User: The target is the NIL domain-containing protein.

Target sequence: MRYEIRVEGHLSEALIEVFPELDHVTVPGQTLLFGYVVDEAHLYGLLARCQSLGLRILEMRQVPE

Starting antibody Fv, numbered sequentially along each chain: VH: QVQLVQSGAEVKKPGSSVKVSCKASGGTFSSRVFSWVRQAPGQGLEWMGWIYSTEGTTNYAQKFQGRVIITADESSNTAYMELNSLKSEDTAVYYCAKKSFYLNSSGYPINVDGLAIWGQGTMVTVSS VL: DIVLTQTPLSLPVSLGDQASISCRSSQSPVHSNGVNSVHWYLQKPGQSPKLLIYKVSKRFSGVPDRFSGSGSGTDFTLKISRVEAEDLGVYFCSQYQEYERYTFGAGTKLELK

This is the structural model for those sequences.
């Protein structure tokens, strides 16, 4: 399953490194994290990482393969 | 494993445009970001831009801003690079490239943060 | 824009020599969240570039352990412990810049004396 997580702001490299399974792009005022999620536990783990880092999630969606 | 196959060589006149295609095929573990890199004969590598094909978001190198248009067709896994107002200095091999993923011991895909997958290159010659 | 300065531009060697290639970034580490995204490529004549080292020191799949990368801040190094004939070619460093722009060094040609 492929997911995209849209986060407010531009993430530092240190923050990007918390998500080694995701690729990223930066747009004005936002960071897009995207990649492959293997199961629901993986997805919840991604959410937990975002919350523990204080990231403001603007959108989380499943995207087509 | 993912392969990138580019369109064939082209000979162009100054002032014209060229559009090079790059089709990704095989494997499912690759980034949805296509990068374009060119290399003039005997010269180094020059990054031109990338596209995140899922959203169509692009980023262009400052040198090419206003002359390059990068597009993608998500349904065919193909990216395109169009370079306008060609000059003799644009004679080069044009590559597409992508990041890849590998599976760790737990079966999770891990992004290789570097351009691991390269097309074969497309020679574009601009001459009068 | 970030400038990557490679030295030397040409490195003549004998087979079995140790080789060392330097890459220096013009970007301050404080302002660049991409300094740890330094990568190294080898391009042999008539071929596409091939990834050797990513994220400063990580060897890509299939790359022999005679290749090692190191560095921090603005200074990065690629070392080859014993040069073999298949190692000849042009080595490029690259760096991720802010707003996900890539920059390449000018290249270092590893060639026989």
């Amino acid at each position: 399953m492929r997911y995209e997580i849209r986060v407010e702001g531009h993430l530092s490299e240190a923050l990007i490194e918390v998500f080694p399974e995701l690729d990223h792009v930066t747009v004005p005022g936002q960071t897009l994290l995207f990649g492959y999620v293997v199961d629901e536990a993986h997805l919840y783990g991604l959410l937990a990482r975002c919350q523990s880092l204080g990231l403001r999630i603007l959108e989380m969606r499943q995207v087509p393969e | 494993q993912v392969q990138l196959v580019q369109s064939g060589a082209e000979v162009k006149k100054p002032g014209s445009s060229v559009k090079v295609s790059c089709k990704a095929s095989g494997g499912t573990f690759s980034s949805r970001v296509f990068s374009w890199v060119r290399q003039a004969p005997g010269q180094g590598l020059e990054w031109m831009g990338w596209i995140y094909s899922t959203e169509g978001t692009t980023n262009y190198a400052q040198k090419f801003q206003g002359r390059v248009i990068i597009t993608a067709d998500e349904s065919s896994n193909t990216a395109y690079m169009e370079l306008n107002s060609l000059k003799s200095e644009d004679t080069a091999v044009y590559y597409c490239a992508k990041k890849s993923f590998y599976l760790n011991s737990s079966g999770y895909p891990i992004n290789v943060d570097g351009l691991a997958i390269w097309g074969q290159g497309t020679m574009v010659t601009v001459s009068s | 824009d970030i400038v990557l300065t490679q030295t030397p531009l040409s490195l003549p060697v004998s087979l079995g020599d140790q080789a060392s290639i330097s890459c220096r970034s013009s970007q301050s580490p404080v302002h660049s969240n991409g300094v740890n995204s330094v990568h190294w490529y080898l391009q042999k004549p008539g071929q596409s570039p091939k990834l050797l080292i990513y994220k400063v020191s990580k060897r890509f799949s299939g790359v022999p352990d005679r290749f090692s990368g190191s560095g921090s801040g603005t200074d990065f190094t690629l070392k080859i412990s014993r040069v073999e004939a298949e190692d000849l070619g042009v080595y490029f460093c690259s760096q991720y810049q802010e707003y996900e722009r890539y920059t390449f060094g000018a290249g270092t040609k590893l060639e026989l004396k």

All structures and outcomes here are computed, with binding judged from predicted interfaces rather than measured.

In the first trial, what does VH S30G+E55R do?

Reply: The modelled interface improves, making this the parent sequence. In CDR-H2, VH E55 forms salt bridges with target R6 and R61 but sits against the like-charged E4. Arginine reverses the pattern, pairing with target E4 and E59 and packing on L32, though it now lies near R6 and R61. VH S30 only grazes the target, and glycine makes no steady contact. The new charge pairing plausibly helps, but neither mutation is tested alone.

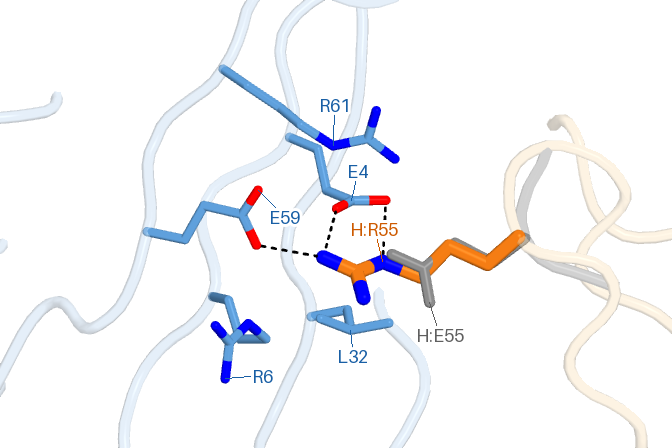
VH E55R is shown with target E4, R6, L32, E59 and R61, with the old side chain gray, the new one orange and target residues blue. The close-ups each come from a single predicted structure, whose polar contacts are dashed; the description keeps to bonds found in a majority of the models.

User: What about VH T54I+P109L?

Reply: It scores below the parent sequence. VH T54 rests on target V63, and VH P109 on target Y36. The variant has no reliable predicted placement, so its contacts are unknown. Losing proline's rigidity might unsettle CDR-H3, but either mutation could be responsible.

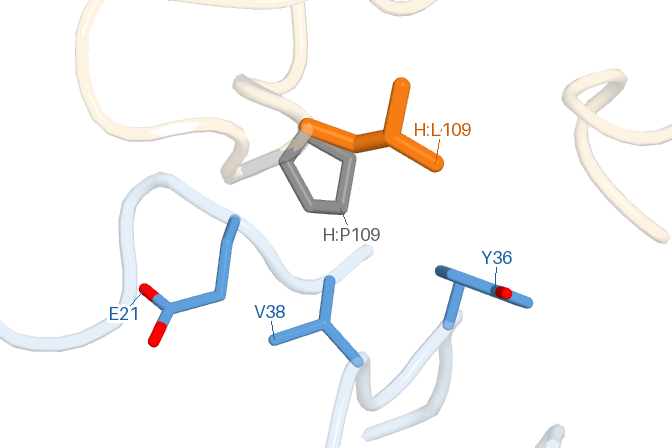
VH P109L is shown near target E21, Y36 and V38.

User: How does VH Y52K fare?

Reply: The modelled interface deteriorates sharply, and the complex cannot be placed with confidence. VH Y52 hydrogen-bonds to target E4 while packing against V25, L32 and F34. Lysine could in principle pair with that glutamate, but it probably cannot replace a broad ring on this hydrophobic patch.

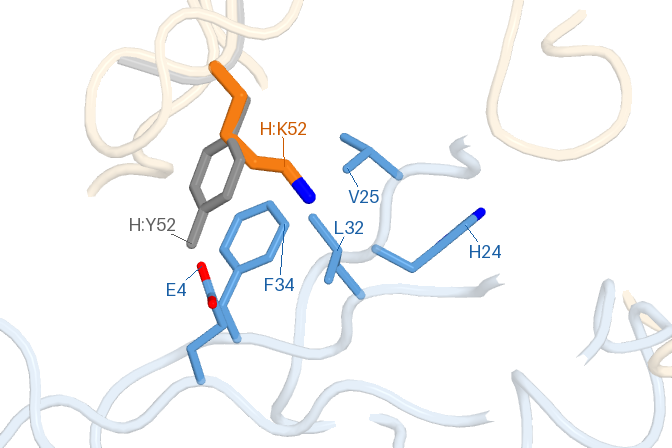
VH Y52K is overlaid on the earlier pose, beside target E4, H24, V25, L32 and F34.

User: And VH K99D?

Reply: This scores far below the parent sequence. VH K99 in CDR-H3 forms a salt bridge with target D23. No dependable pose emerges for the variant, but aspartate would remove that pairing and bring like charges together, a likely reason for the drop.

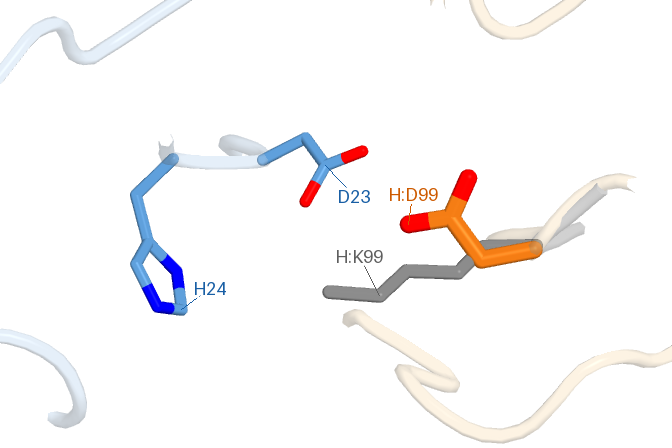
VH K99D is laid onto the earlier pose near target D23 and H24.

User: What happens with VL E100S?

Reply: The modelled interface improves, and the mutation is carried forward. In CDR-L3, the glutamate hydrogen-bonds to target H24 and T26. Serine gives up H24 but bonds to both the side chain and the backbone of T26, suggesting that a short polar residue fits this strand more neatly. Elsewhere, VH N111 gains packing on target L22, while VH Y52 loses touch with V25 and VH F101 with E21.

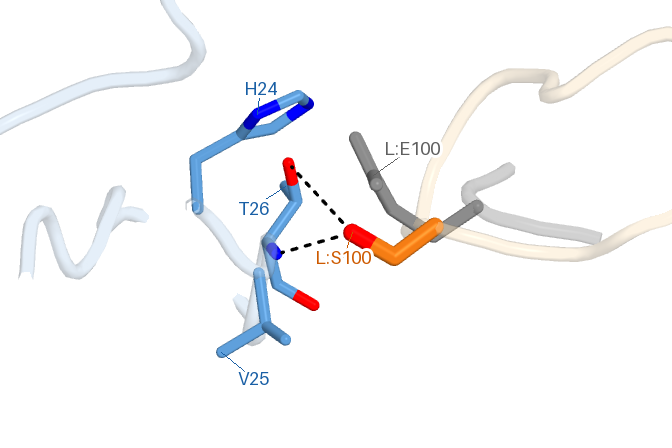
VL E100S is shown against target H24, V25 and T26.

User: What does VL H31D do?

Reply: It scores below the parent sequence. Neither residue at this CDR-L1 position touches the target consistently, so the contacts do not explain the decline.

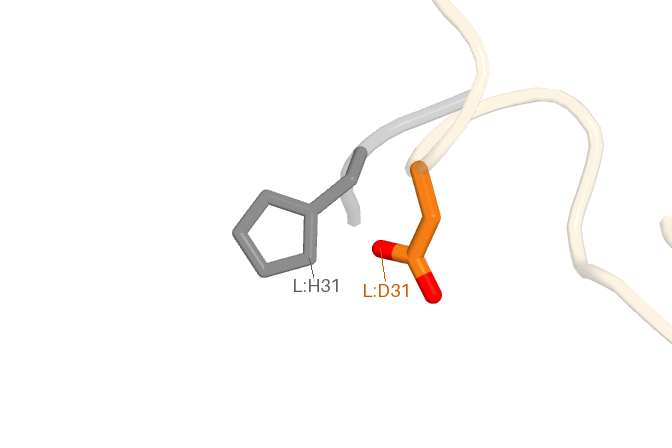
VL H31D is shown, with no target residue close enough to draw.

User: How about VH D113N?

Reply: The modelled interface deteriorates. VH D113 only brushes target H24, and asparagine brushes E17 and H24. VH F101 regains packing on target E21, but VH K99 loses its packing on D23. The aspartate may help position CDR-H3, although such faint contacts leave the cause uncertain.

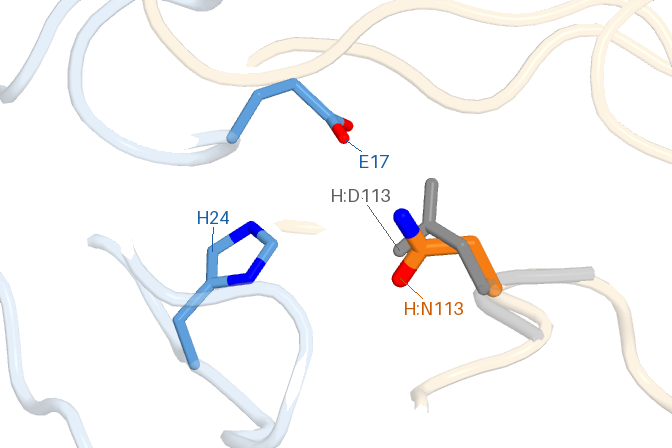
VH D113N is shown near target E17 and H24.

User: What comes of VH I110D + VL K55T?

Reply: The pair falls far below the parent sequence, with no trustworthy pose. VH I110 lightly touches target P20 and E21, and VL K55 lightly touches target E17. Adding a negative charge and removing a positive one near glutamates could both hurt, and their effects cannot be separated.

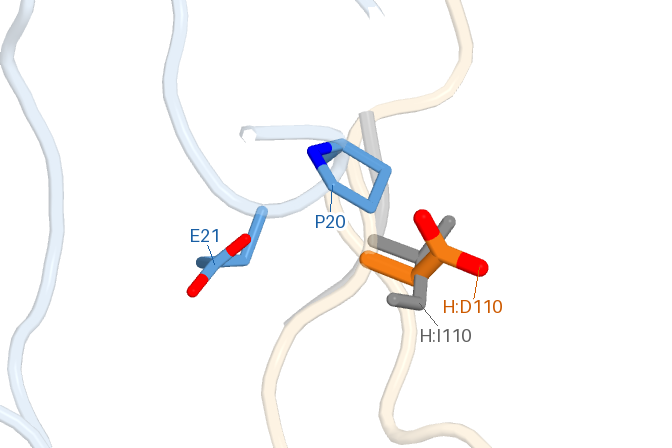
VH I110D is shown beside target P20 and E21.

User: And VH Y52D+F101Y?

Reply: The modelled interface deteriorates severely, leaving the binding arrangement unresolved. Aspartate would strip the VH Y52 ring from target L32 and F34 and put a negative charge near E4. VH F101 packs on target L22 and D23, where tyrosine would add a hydroxyl. The earlier Y52K result points toward the lost ring, but F101Y may contribute.

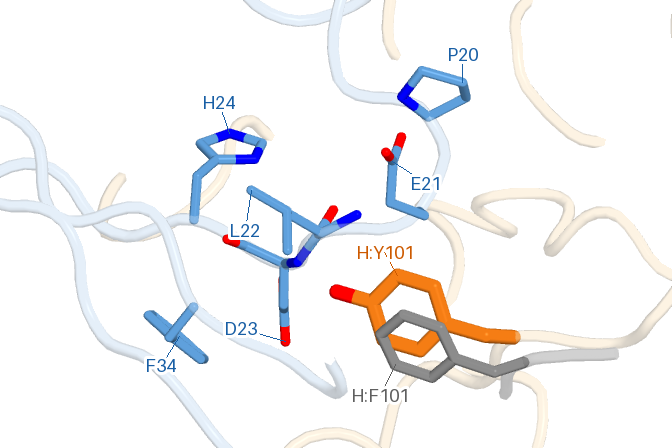
VH F101Y is overlaid on the earlier pose among target P20, E21, L22, D23, H24 and F34.

User: What does VH T57S change?

Reply: It scores about level with the parent sequence, which stays as it is. Both residues just graze target V27, so threonine's extra methyl group seems to matter little.

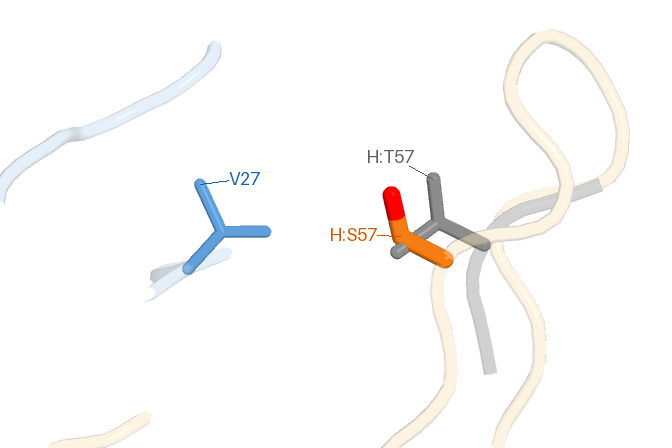
VH T57S is shown near target V27.

User: How does VH N111F do?

Reply: This variant scores above the parent sequence and replaces it. The asparagine in CDR-H3 packs on target L22 and hydrogen-bonds to its backbone. Phenylalanine loses that bond but spreads across E21, L22 and D23, keeping the backbone-to-backbone bond with P20. The wider packing probably outweighs the loss.

Other contacts shift too. VH V33 reaches target V25, and VH T54 and framework E74 engage target R2. Meanwhile VH G30 loses a bond to R2, and VH R32 loses bonds to the backbone of target P64 and E65.

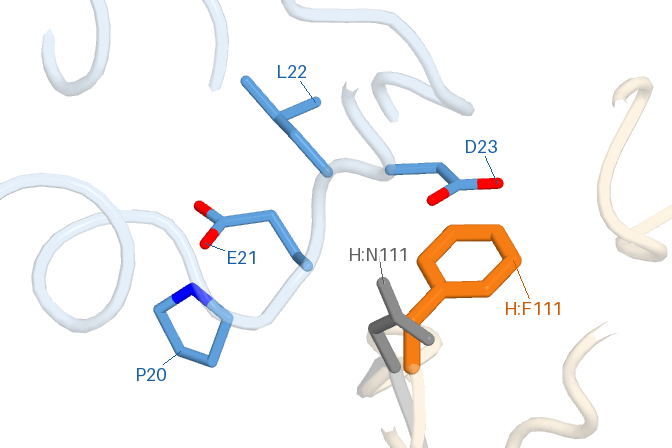
VH N111F is shown with target P20, E21, L22 and D23.

User: What about VH Y52D + VL N33M?

Reply: It scores far below the parent sequence and yields no convincing pose. VH Y52 again loses the ring that contacts target E4, L32 and F34, whereas VL N33 only skims target S12 and E13. The tyrosine is the likelier cause, so little can be concluded about methionine.

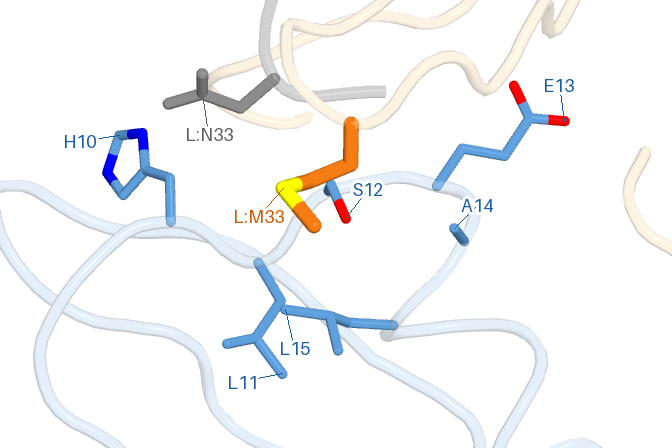
VL N33M is laid onto the earlier pose beside target H10 through L15.

User: What is the effect of VL K55Y?

Reply: The modelled interface deteriorates greatly. In the current parent sequence, VL K55 in CDR-L2 forms a salt bridge with target E17. Tyrosine packs against E13 and E17 but offers no countercharge, suggesting that this acidic helix needs a positive partner more than extra bulk.

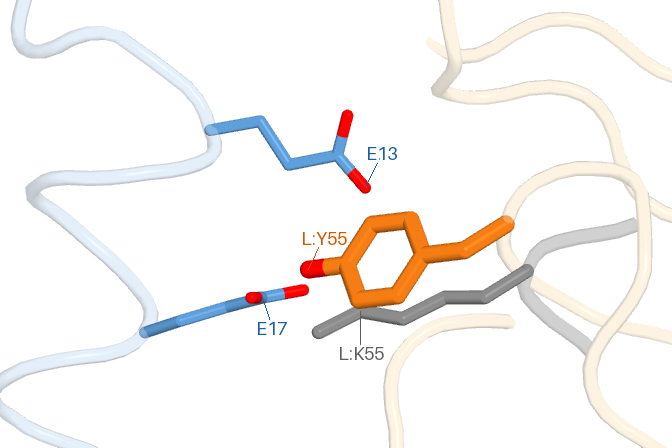
VL K55Y is shown facing target E13 and E17.

User: And VH V33I + VL S100Y?

Reply: The combination scores below the parent sequence. VH I33 covers target V25 and F34, just as valine does. VL Y100 bonds to and packs on target H24, but loses serine's hydrogen bonds with T26. VL Y99 gains packing on T26, while VH K99 loses its packing on target D23. The missing T26 bonds are a plausible cause, though V33I cannot be excluded.

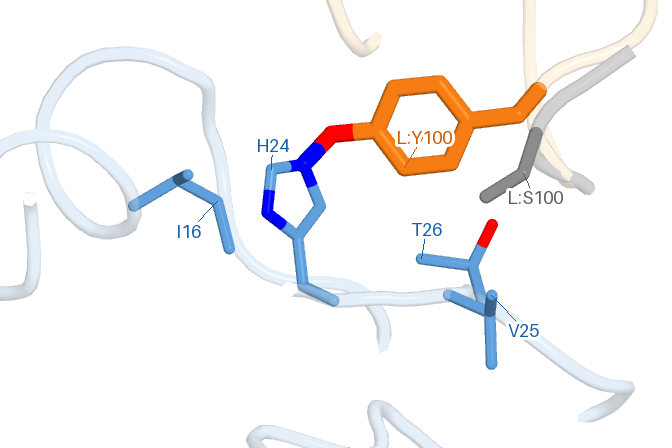
VL S100Y is shown with target I16, H24, V25 and T26.

User: What happens with VH F29Y+Y108W?

Reply: The modelled interface improves, and both mutations join the parent sequence. VH Y29 packs on target Y36 as phenylalanine does. VH W108 keeps the tyrosine's contacts with target V38 and H42 and extends to E21. The larger ring may account for the gain, but this trial does not isolate it.

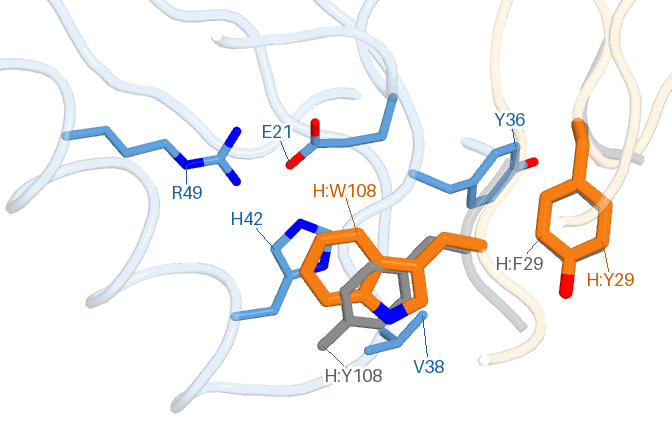
VH Y108W and F29Y are shown with target E21, Y36, V38, H42 and R49.

User: What does restoring the glutamate with VL S100E do?

Reply: It scores far below the parent sequence. Glutamate packs along target H24, V25 and T26 and bonds to H24 and T26, but serine's backbone-mediated bonds with T26 disappear. VH Y52 regains target V25, while VL Y96 loses its contacts with target H24 and VL E98 its bond to H10. The longer side chain appears to disturb the rest of CDR-L3.

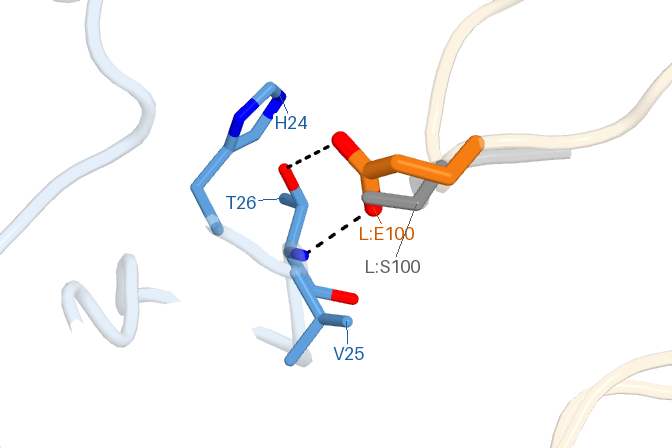
VL S100E is shown beside target H24, V25 and T26.

User: How about VH T28A + VL K55S?

Reply: The modelled interface deteriorates heavily, and no pose is predicted with confidence. VH T28 makes only slight contact with target Y36, whereas serine would remove the salt bridge from VL K55 to target E17. That loss fits the other K55 results, though T28A may add to it.

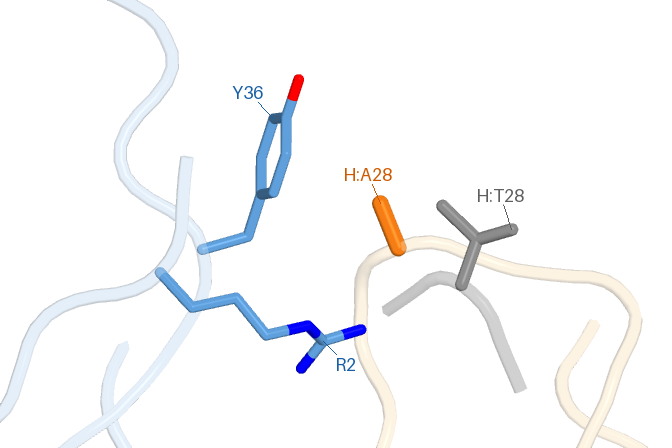
VH T28A is shown near target R2 and Y36.

User: Which design is best overall, and what does this target want from a binder?

Reply: The best combines VH F29Y+S30G+E55R+Y108W+N111F with VL E100S. It scores far above the start, with a confidently predicted interface.

Its sequence is: VH: QVQLVQSGAEVKKPGSSVKVSCKASGGTYGSRVFSWVRQAPGQGLEWMGWIYSTRGTTNYAQKFQGRVIITADESSNTAYMELNSLKSEDTAVYYCAKKSFYLNSSGWPIFVDGLAIWGQGTMVTVSS VL: DIVLTQTPLSLPVSLGDQASISCRSSQSPVHSNGVNSVHWYLQKPGQSPKLLIYKVSKRFSGVPDRFSGSGSGTDFTLKISRVEAEDLGVYFCSQYQEYSRYTFGAGTKLELK

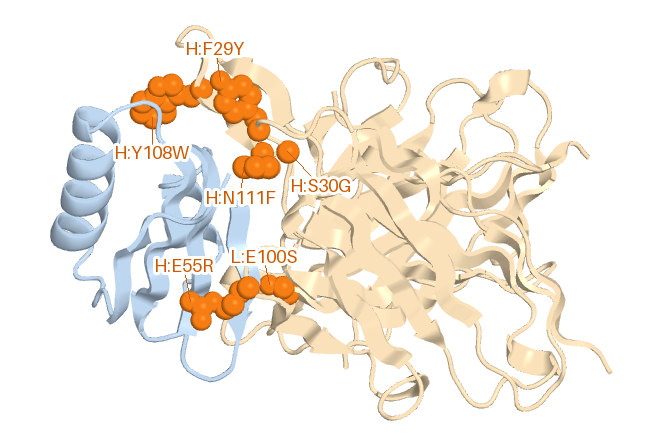
The final complex is shown with the target pale blue, the binder pale orange and side chains differing from the start as orange spheres.

The predictions favor aromatic packing supported by well-placed positive charges. VH 52 suits tyrosine, covering target L32 and F34 while bonding to E4, and VH 111 suits phenylalanine along target E21 to D23. Lysines at VH 99 and VL 55 pair with target D23 and E17. VL 100 favors a small serine that bonds with the backbone of target T26. Arginine at VH 55, facing target E4 and E59, and tryptophan at VH 108, against target E21, V38 and H42, also look suitable, though each arrives with another mutation.

The predictions disfavor charged replacements for VH Y52, loss of either lysine, and long or bulky residues at VL 100. They also argue for keeping VL H31 and VH D113, where mutations lower the predicted binding despite little direct contact.